# Redesigning a nanobody against a DUF1033 protein

The target is a DUF1033 family protein from an unclassified Sporosarcina: MYEVVYMKADFEPWWMFEEWREYSVTSKTFTDSQSMQEHLQQLIEEMLPQFDYYEHRKGCFHAFWSDSEKHYCEGCEGDSQIYHGIIVLFNDRPNLS

The starting nanobody is: QVQLVESGGGLVQPGGSLRLSCAASRSISSIFEVGWYRQAPGKERESVASHYTSGHTKYADSVKGRFTISRDNAKNTVYLQMNSLKPEDTAVYYCTTSDLFGDDRSWGQGTQVTVSS

The two are predicted to dock like this:
């Protein structure tokens, strides 16, 4: 069971902090790798032009961001960077290559 | 795994230009990401420019407007055109590729770029 999770948070998805699912916006599940890969590729291609920066790690973590998208973080006494993240899971674990 | 060979580095004065080339051992037309990283002495390797199969590009803030990445699928070659070079651009430049769903990133051996007055 593959899952592609889109999340929006003030940290990059590869940290996978314990409460990371609280930042999930949408997700979609797949029974086969090919359908998952087609969906992921389409999602990334849609997001690439929307953001200034993109980084991906380990075949399963993706982060998109722009310097202009921040939110005030009271605990930080300033603005925090917002990341649009994608995590690919296989059986509830990161889909590591 | 892709084998990558960089060329075109050298010594250049501030304000000058260089064009780096990277020859790939297999077709790059289907490779999700091709790009350039650089590493100055005593610093971590950093992303400079990336080119994706969609045609979209990304640049580090420090080089935006001065550097241009391109790929020539017919020649299996990635280029980095570097204009308005500054001493802080001095580094070893590495060609890199990354598939969306594949193994770790592939790296070339690097080519030295030195910008000195």
């Amino acid at each position: 069971m593959y899952e592609v999770v889109y999340m929006k948070a003030d940290f990059e998805p590869w940290w996978m902090f314990e409460e990371w699912r609280e930042y999930s916006v949408t997700s979609k599940t797949f029974t086969d790798s090919q359908s998952m890969q087609e969906h992921l590729q389409q999602l990334i291609e849609e997001m690439l032009p929307q953001f200034d920066y993109y980084e991906h790690r380990k075949g399963c973590f993706h982060a998109f961001w722009s310097d202009s998208e921040k939110h005030y973080c009271e605990g930080c006494e300033g603005d925090s960077q917002i990341y649009h993240g994608i995590i690919v899971l296989f059986n509830d674990r990161p889909n590591l290559s | 795994q892709v084998q990558l060979v960089e060329s075109g580095g050298g010594l250049v004065q501030p304000g000058g230009s260089l064009r780096l080339s990277c020859a790939a051992s297999r077709s790059i037309s289907s490779i999700f990401e091709v790009g350039w990283y650089r590493q100055a002495p005593g610093k971590e390797r950093e992303s400079v420019a990336s080119h994706y199969t969609s045609g979209h590009t990304k640049y580090a803030d420090s080089v935006k407007g001065r550097f241009t990445i391109s790929r020539d699928n017919a020649k299996n070659t990635v280029y980095l055109q570097m204009n308005s070079l500054k001493p802080e651009d001095t580094a070893v430049y590495y060609c890199t590729t990354s598939d969306l769903f594949g193994d770790d990133r592939s790296w070339g051996q690097g080519t030295q770029v030195t910008v000195s007055s």

The site combines a helical face, carrying the target's Leu40, Ile44 and Leu48, with a strand bearing Tyr53, Tyr54 and His56. All three of the nanobody's binding loops, the CDRs, reach it. Numbering is sequential along each chain rather than by an antibody scheme.

The structures and outcomes here are computed rather than measured, so read every binding effect as a prediction.

## Trial 1: R105Y

The binder's Arg105, in CDR3, only grazes the target's His56. Against the starting design, R105Y likely loses on binding by a wide margin.

The variant has no reliable docked position. So faint an original contact does not explain a loss this large.

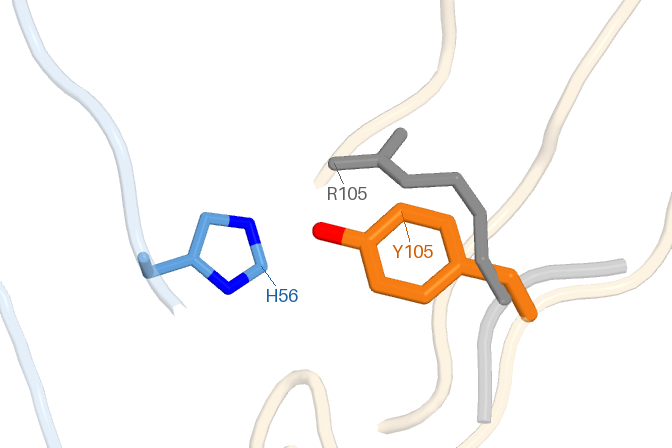
R105Y beside the target's His56, overlaid on the earlier pose, with the old side chain gray, the new one orange and target residues blue. These views use one predicted model apiece and draw its polar contacts as dashes; the text follows the consensus of the predictions, so the two can differ.

## Trial 2: F32L+S54V

In CDR1, Phe32 rests against the target's Ile44, Tyr54 and His56, while CDR2's Ser54 brushes target Glu45 and Leu48. F32L+S54V is predicted to greatly underperform the starting design.

No dependable complex emerges. Leucine may be a poor substitute for a broad, flat ring, although the valine could also contribute.

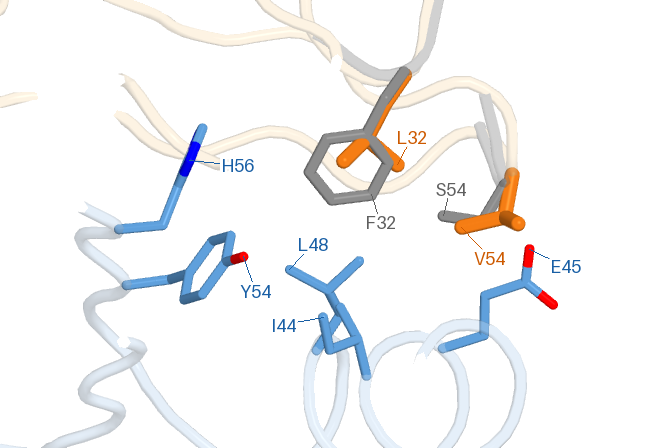
F32L+S54V overlaid on the earlier pose, with the target's Ile44, Leu48, Tyr54 and His56.

## Trial 3: K58D

The binder's Lys58, in CDR2, hydrogen-bonds to the target backbone at Leu48 and Phe51 and lies against Leu48 and Asp52. In the prediction, K58D appears to compromise binding severely.

The nanobody can no longer be placed with confidence. Aspartate cannot donate lysine's hydrogen bonds to backbone carbonyls, and the target's Asp52 probably repels it.

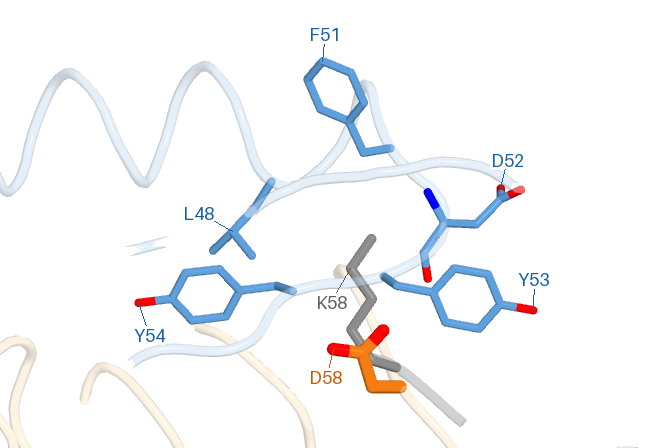
K58D with the target's Leu48, Phe51 and Asp52.

## Trial 4: S98Q+F101L

Both changes are in CDR3, where Ser98 just reaches the target's His56 and Phe101 leans on target Gln37 and Leu40. Of the starting design and the S98Q+F101L variant, the better predicted binder is the variant, so both changes carry forward.

Gln98 now lies against target His56, and Leu101 meets target Met36 and Gln37. The binder's Thr53 gains a hydrogen bond to target Gln41, while Phe32 loses touch with target His56. Glutamine's longer reach, leucine's fit on the helix, or both could account for the gain.

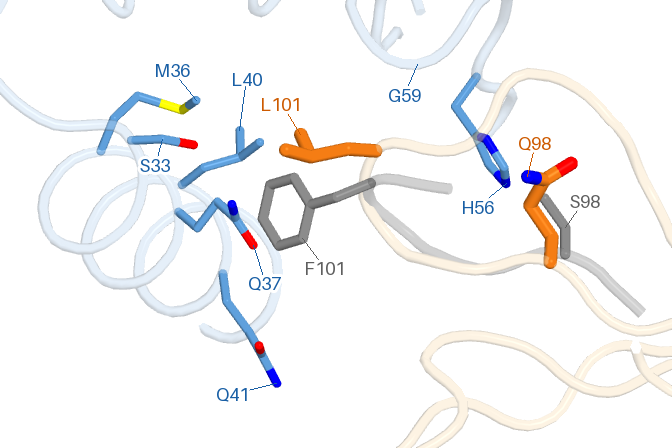
S98Q+F101L with the target's Met36, Gln37, Leu40 and His56.

## Trial 5: Y52N+L101A

CDR2's Tyr52 sits against the target's Leu48 and Tyr54, and the binder's Leu101 against target Met36 and Gln37. By the model's reckoning, Y52N+L101A is a far weaker binder than the best design so far.

The nanobody docks differently, leaving Asn52 without a lasting contact and moving Ala101 to the target's Lys58 and Phe61. Shrinking two side chains probably removes nonpolar surface that held the earlier arrangement together.

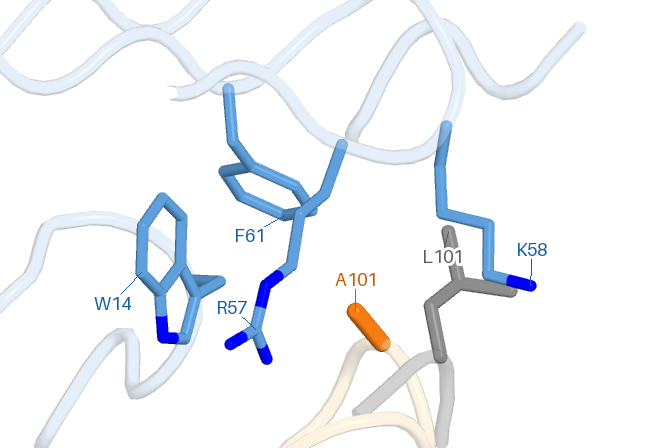
L101A near the target's Lys58 and Phe61, with the old binder overlaid on the new pose.

## Trial 6: K58F+L100I

The binder's Lys58 bonds to the target backbone, while Leu100 in CDR3 touches target Leu40 and Gln41. With K58F+L100I, the modeled complex seems much more loosely bound than the best design so far.

Phe58 spreads over the target's Leu48, Asp52, Tyr53 and Tyr54, and Ile100 adds target Ile44. New hydrogen bonds link binder Thr53 to target Glu45 and binder His56 to the backbone of target Leu48. However, lysine's backbone bonds are gone, and framework Asp61 no longer rests on target Tyr53. Those polar anchors may matter more than the added contacts, though the two changes cannot be separated here.

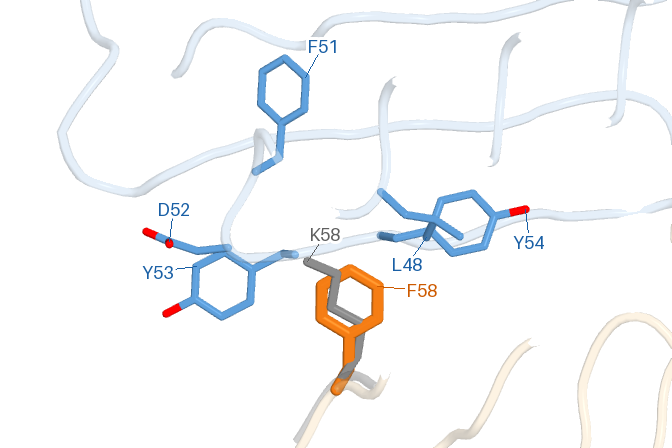
K58F with the target's Leu48, Asp52, Tyr53 and Tyr54.

## Trial 7: H56Y+L101F

The binder's own His56, in CDR2, lies on target Leu48 and Pro49, and its Leu101 on target Met36 and Gln37. Against the best design so far, H56Y+L101F likely loses on predicted binding.

Tyr56 keeps the same partners, and Phe101 adds target Leu40. The target's His56 gains contact with Phe32 and a hydrogen bond with Gln98. But binder Thr53 and Asp61 lose their hydrogen bonds to target Gln41 and Tyr53, and binder Lys58 leaves target Asp52. The larger rings may improve one area's fit at another's expense.

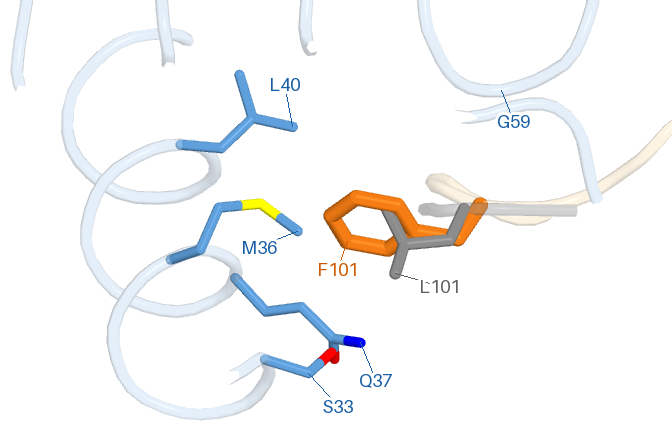
L101F with the target's Met36, Gln37 and Leu40.

## Trial 8: F32L+L101F

Binder Phe32 currently touches target Ile44 and Tyr54, with Leu101 still on target Met36 and Gln37. F32L+L101F is predicted to fall far short of the best design so far.

Leu32 holds only target Ile44. Phe101 adds target Leu40 and a backbone hydrogen bond to target Ser97, while binder Lys58 and Asp61 lose their packing against target Asp52 and Tyr53. Losing the aromatic contact with Tyr54 is a plausible cause, but L101F may share the blame.

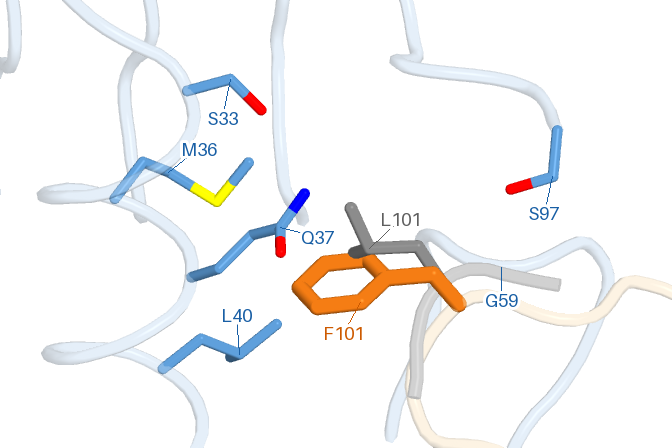
L101F with the target's Met36, Gln37, Leu40 and Ser97.

## Trial 9: H56D+Q98L

Binder His56 covers target Leu48 and Pro49, and binder Gln98 meets the target's His56. In the prediction, H56D+Q98L appears to weaken binding sharply relative to the best design so far.

No convincing binding position remains. A charged aspartate probably suits that nonpolar patch poorly, and leucine removes a polar group from beside the target's histidine.

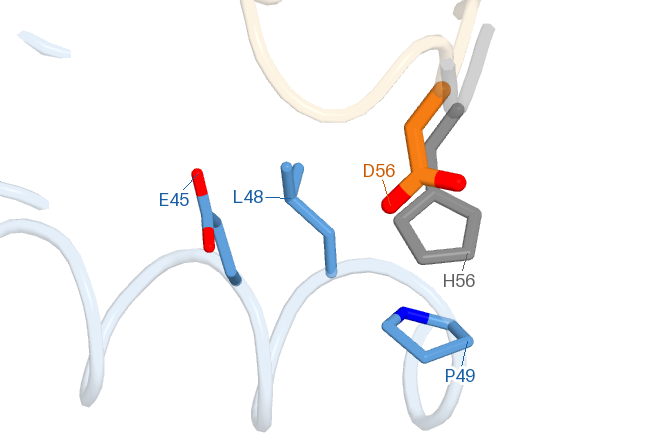
H56D with the target's Glu45, Leu48 and Pro49.

## Trial 10: T53S

Thr53 in CDR2 hydrogen-bonds to the target's Gln41. Between the best design so far and the T53S variant, the better predicted binder is the variant, and the change is kept.

Ser53 preserves the bond, and binder Phe32 regains contact with target His56. Serine is threonine without a methyl group, so the smaller side chain may let the loops settle more comfortably.

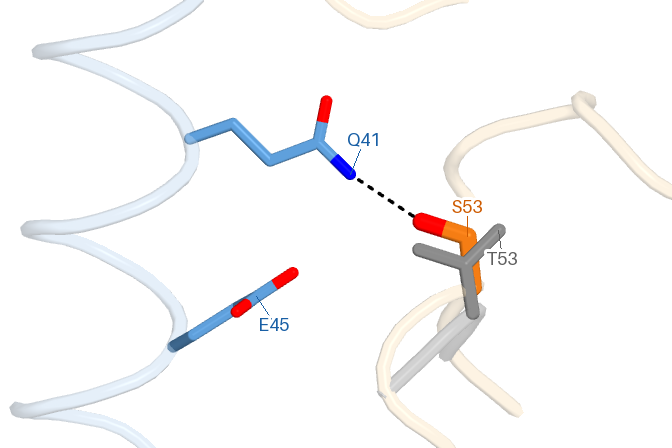
T53S with the target's Gln41 and Glu45.

## Trial 11: Y52F+L101R

The binder's Tyr52 contacts target Leu48 and Tyr54, and its Leu101 contacts target Met36 and Gln37. The model rates Y52F+L101R a much weaker binder than the best design so far.

Its placement on the target is uncertain. Arginine may be too long and charged for leucine's spot, or the tyrosine hydroxyl may have a role that the contacts do not reveal.

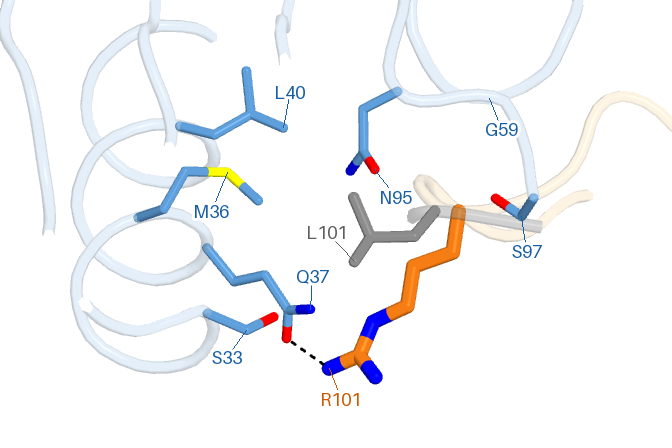
L101R with the target's Met36, Gln37 and Leu40.

## Trial 12: Y52K

This time binder Tyr52, which lies against target Leu48 and Tyr54, changes alone. With Y52K, the modeled complex seems far more loosely bound than the best design so far.

No trustworthy docking results. A flexible, charged chain probably cannot replace the ring's broad contact with these largely nonpolar neighbors.

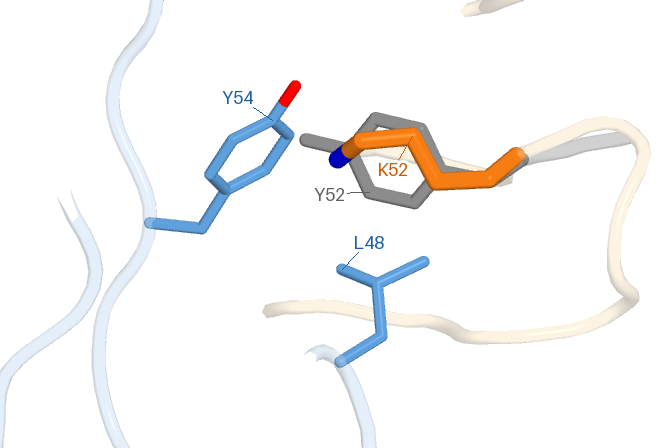
Y52K overlaid on the earlier pose, with the target's Leu48 and Tyr54.

## Trial 13: F32M

Binder Phe32 spans the target's Ile44, Tyr54 and His56. Against the best design so far, F32M likely loses heavily on predicted binding.

Met32 keeps only target Tyr54. Binder Glu33 loses its hydrogen bond to target His56, which bonds instead to the backbone of binder Leu100. Since methionine is also hydrophobic, this single change suggests that the ring's shape matters for bridging helix and strand.

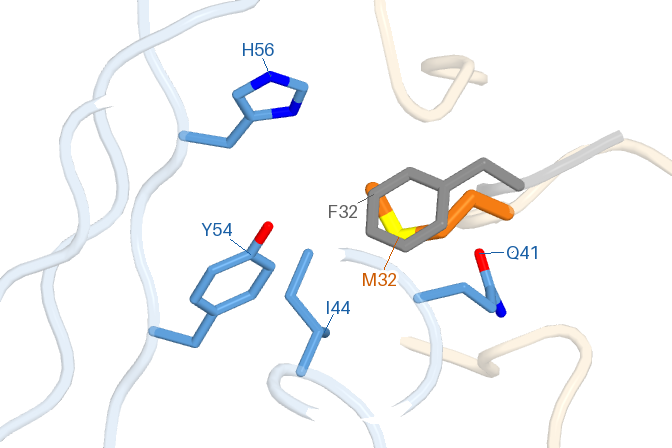
F32M with the target's Ile44, Tyr54 and His56.

## Trial 14: Q98R+D103G

In CDR3, Gln98 touches target His56, while Asp103 lies against the target's Lys58 and makes a backbone hydrogen bond to target Ser97. Q98R+D103G is predicted to underperform the best design so far by a large margin.

The variant finds no clear seat on the target. Adding a positive charge and removing a negative one near a target lysine may be unfavorable, and glycine could also loosen the loop.

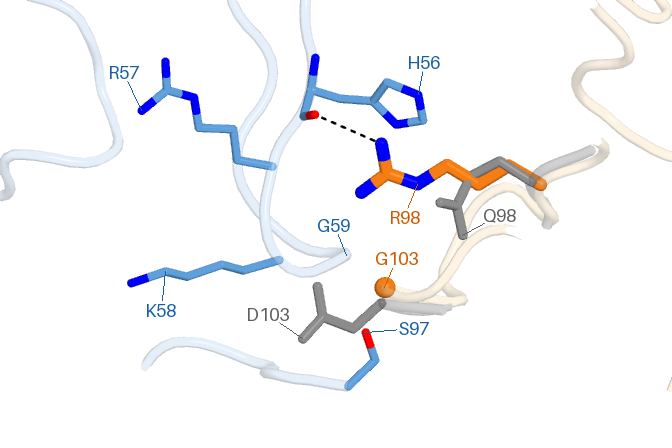
Q98R+D103G with the target's His56, Lys58 and Ser97.

## Trial 15: F32V+H56M

Binder Phe32 contacts target Ile44, Tyr54 and His56, and the binder's His56 contacts target Leu48 and Pro49. As modeled, F32V+H56M appears to compromise binding badly compared with the best design so far.

The nanobody shifts. Met56 keeps histidine's partners, but Val32 has no stable contact. Binder Glu33 and Ser53 lose their hydrogen bonds to the target, and Tyr52 leaves target Tyr54. Gln98 now touches that tyrosine and bonds to the target backbone, apparently without compensating. Valine may be too short to hold the earlier position.

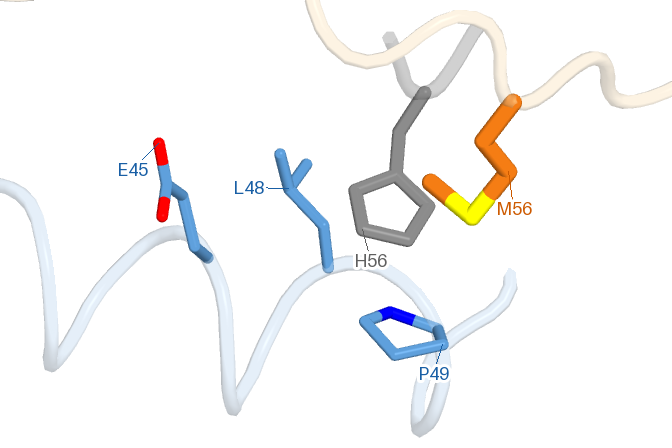
H56M with the target's Glu45, Leu48 and Pro49.

## Trial 16: S53N+G102A

Binder Ser53 hydrogen-bonds to target Gln41, and CDR3's Gly102 skims the target's Lys58, Gly59 and Ser97. Of the best design so far and the S53N+G102A variant, the variant is expected to bind better, so both changes stay.

Asn53 keeps the Gln41 bond, and Ala102 makes the same faint contacts as glycine, so the contacts do not explain the gain. Alanine might stiffen the loop, or asparagine might offer better bonding geometry.

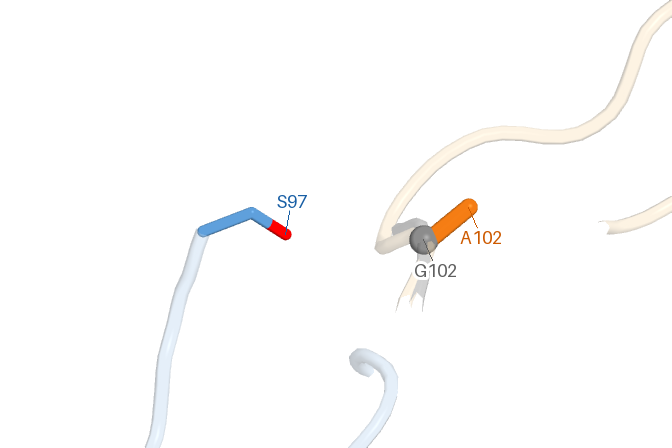
G102A beside the target's Ser97.

## Trial 17: F32V+S54H

Binder Phe32 still spans target Ile44, Tyr54 and His56, and Ser54 now rests against target Glu45. By the model's reckoning, F32V+S54H binds far more weakly than the best design so far.

The complex cannot be modeled with confidence. Losing the ring is a likely factor, as in the other trials at position 32, though the bulkier His54 could also crowd the helix.

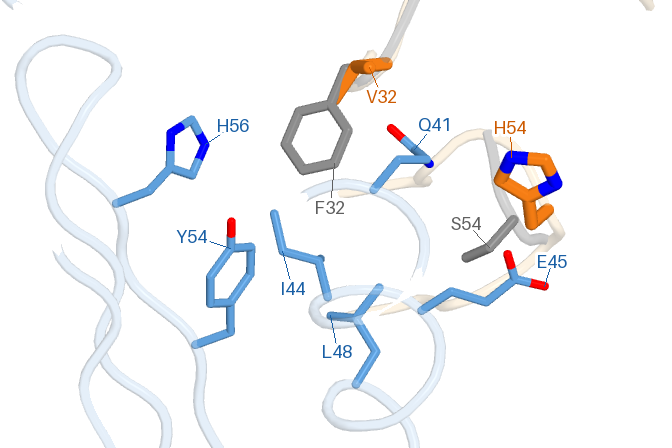
F32V+S54H overlaid on the earlier pose, with the target's Ile44, Glu45, Tyr54 and His56.

## The final design: T53N+S98Q+F101L+G102A

The best design overall comes from trial 16: QVQLVESGGGLVQPGGSLRLSCAASRSISSIFEVGWYRQAPGKERESVASHYNSGHTKYADSVKGRFTISRDNAKNTVYLQMNSLKPEDTAVYYCTTQDLLADDRSWGQGTQVTVSS

It is predicted to bind far better than the starting nanobody, and its interface is modeled with confidence.

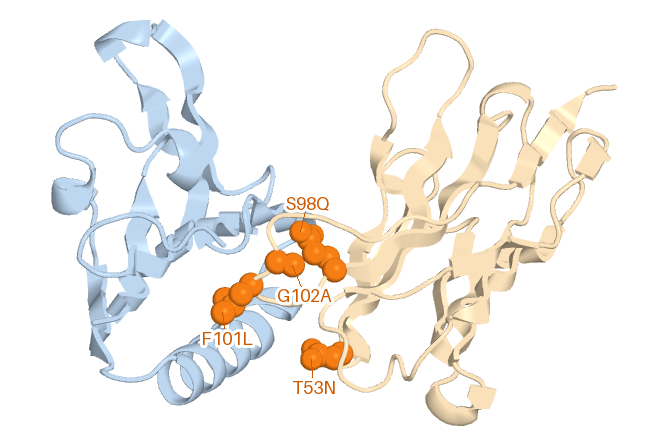
The final complex, with the target pale blue, the binder pale orange and side chains that differ from the start as orange spheres.

## What this target wants from a binder

The predictions favor two aromatic residues on the binder: Phe32 across the target's Ile44, Tyr54 and His56, and Tyr52 against target Leu48 and Tyr54. They also favor a lysine at binder position 58, donating hydrogen bonds to the target backbone. A single change at each of these positions causes a large predicted loss.

Around them, the favored design puts a compact hydrogen-bonding residue at binder position 53, facing target Gln41, and sets Glu33 and Gln98 against target His56. The binder's His56 covers target Leu48 and Pro49, and Asp61 bonds to target Tyr53. In CDR3, Leu100 and Leu101 lie along the helix at target Met36, Gln37 and Leu40, while Asp103 meets target Lys58. Gln98 with Leu101, and Asn53 with Ala102, are supported only as pairs.

The predictions argue against replacing the rings at binder positions 32 and 52 with nonaromatic side chains, reversing the charge at 58 or putting tyrosine at 105. More tentatively, they disfavor new charges against the target's nonpolar patches, and extra bulk that gains contacts at the cost of existing hydrogen bonds.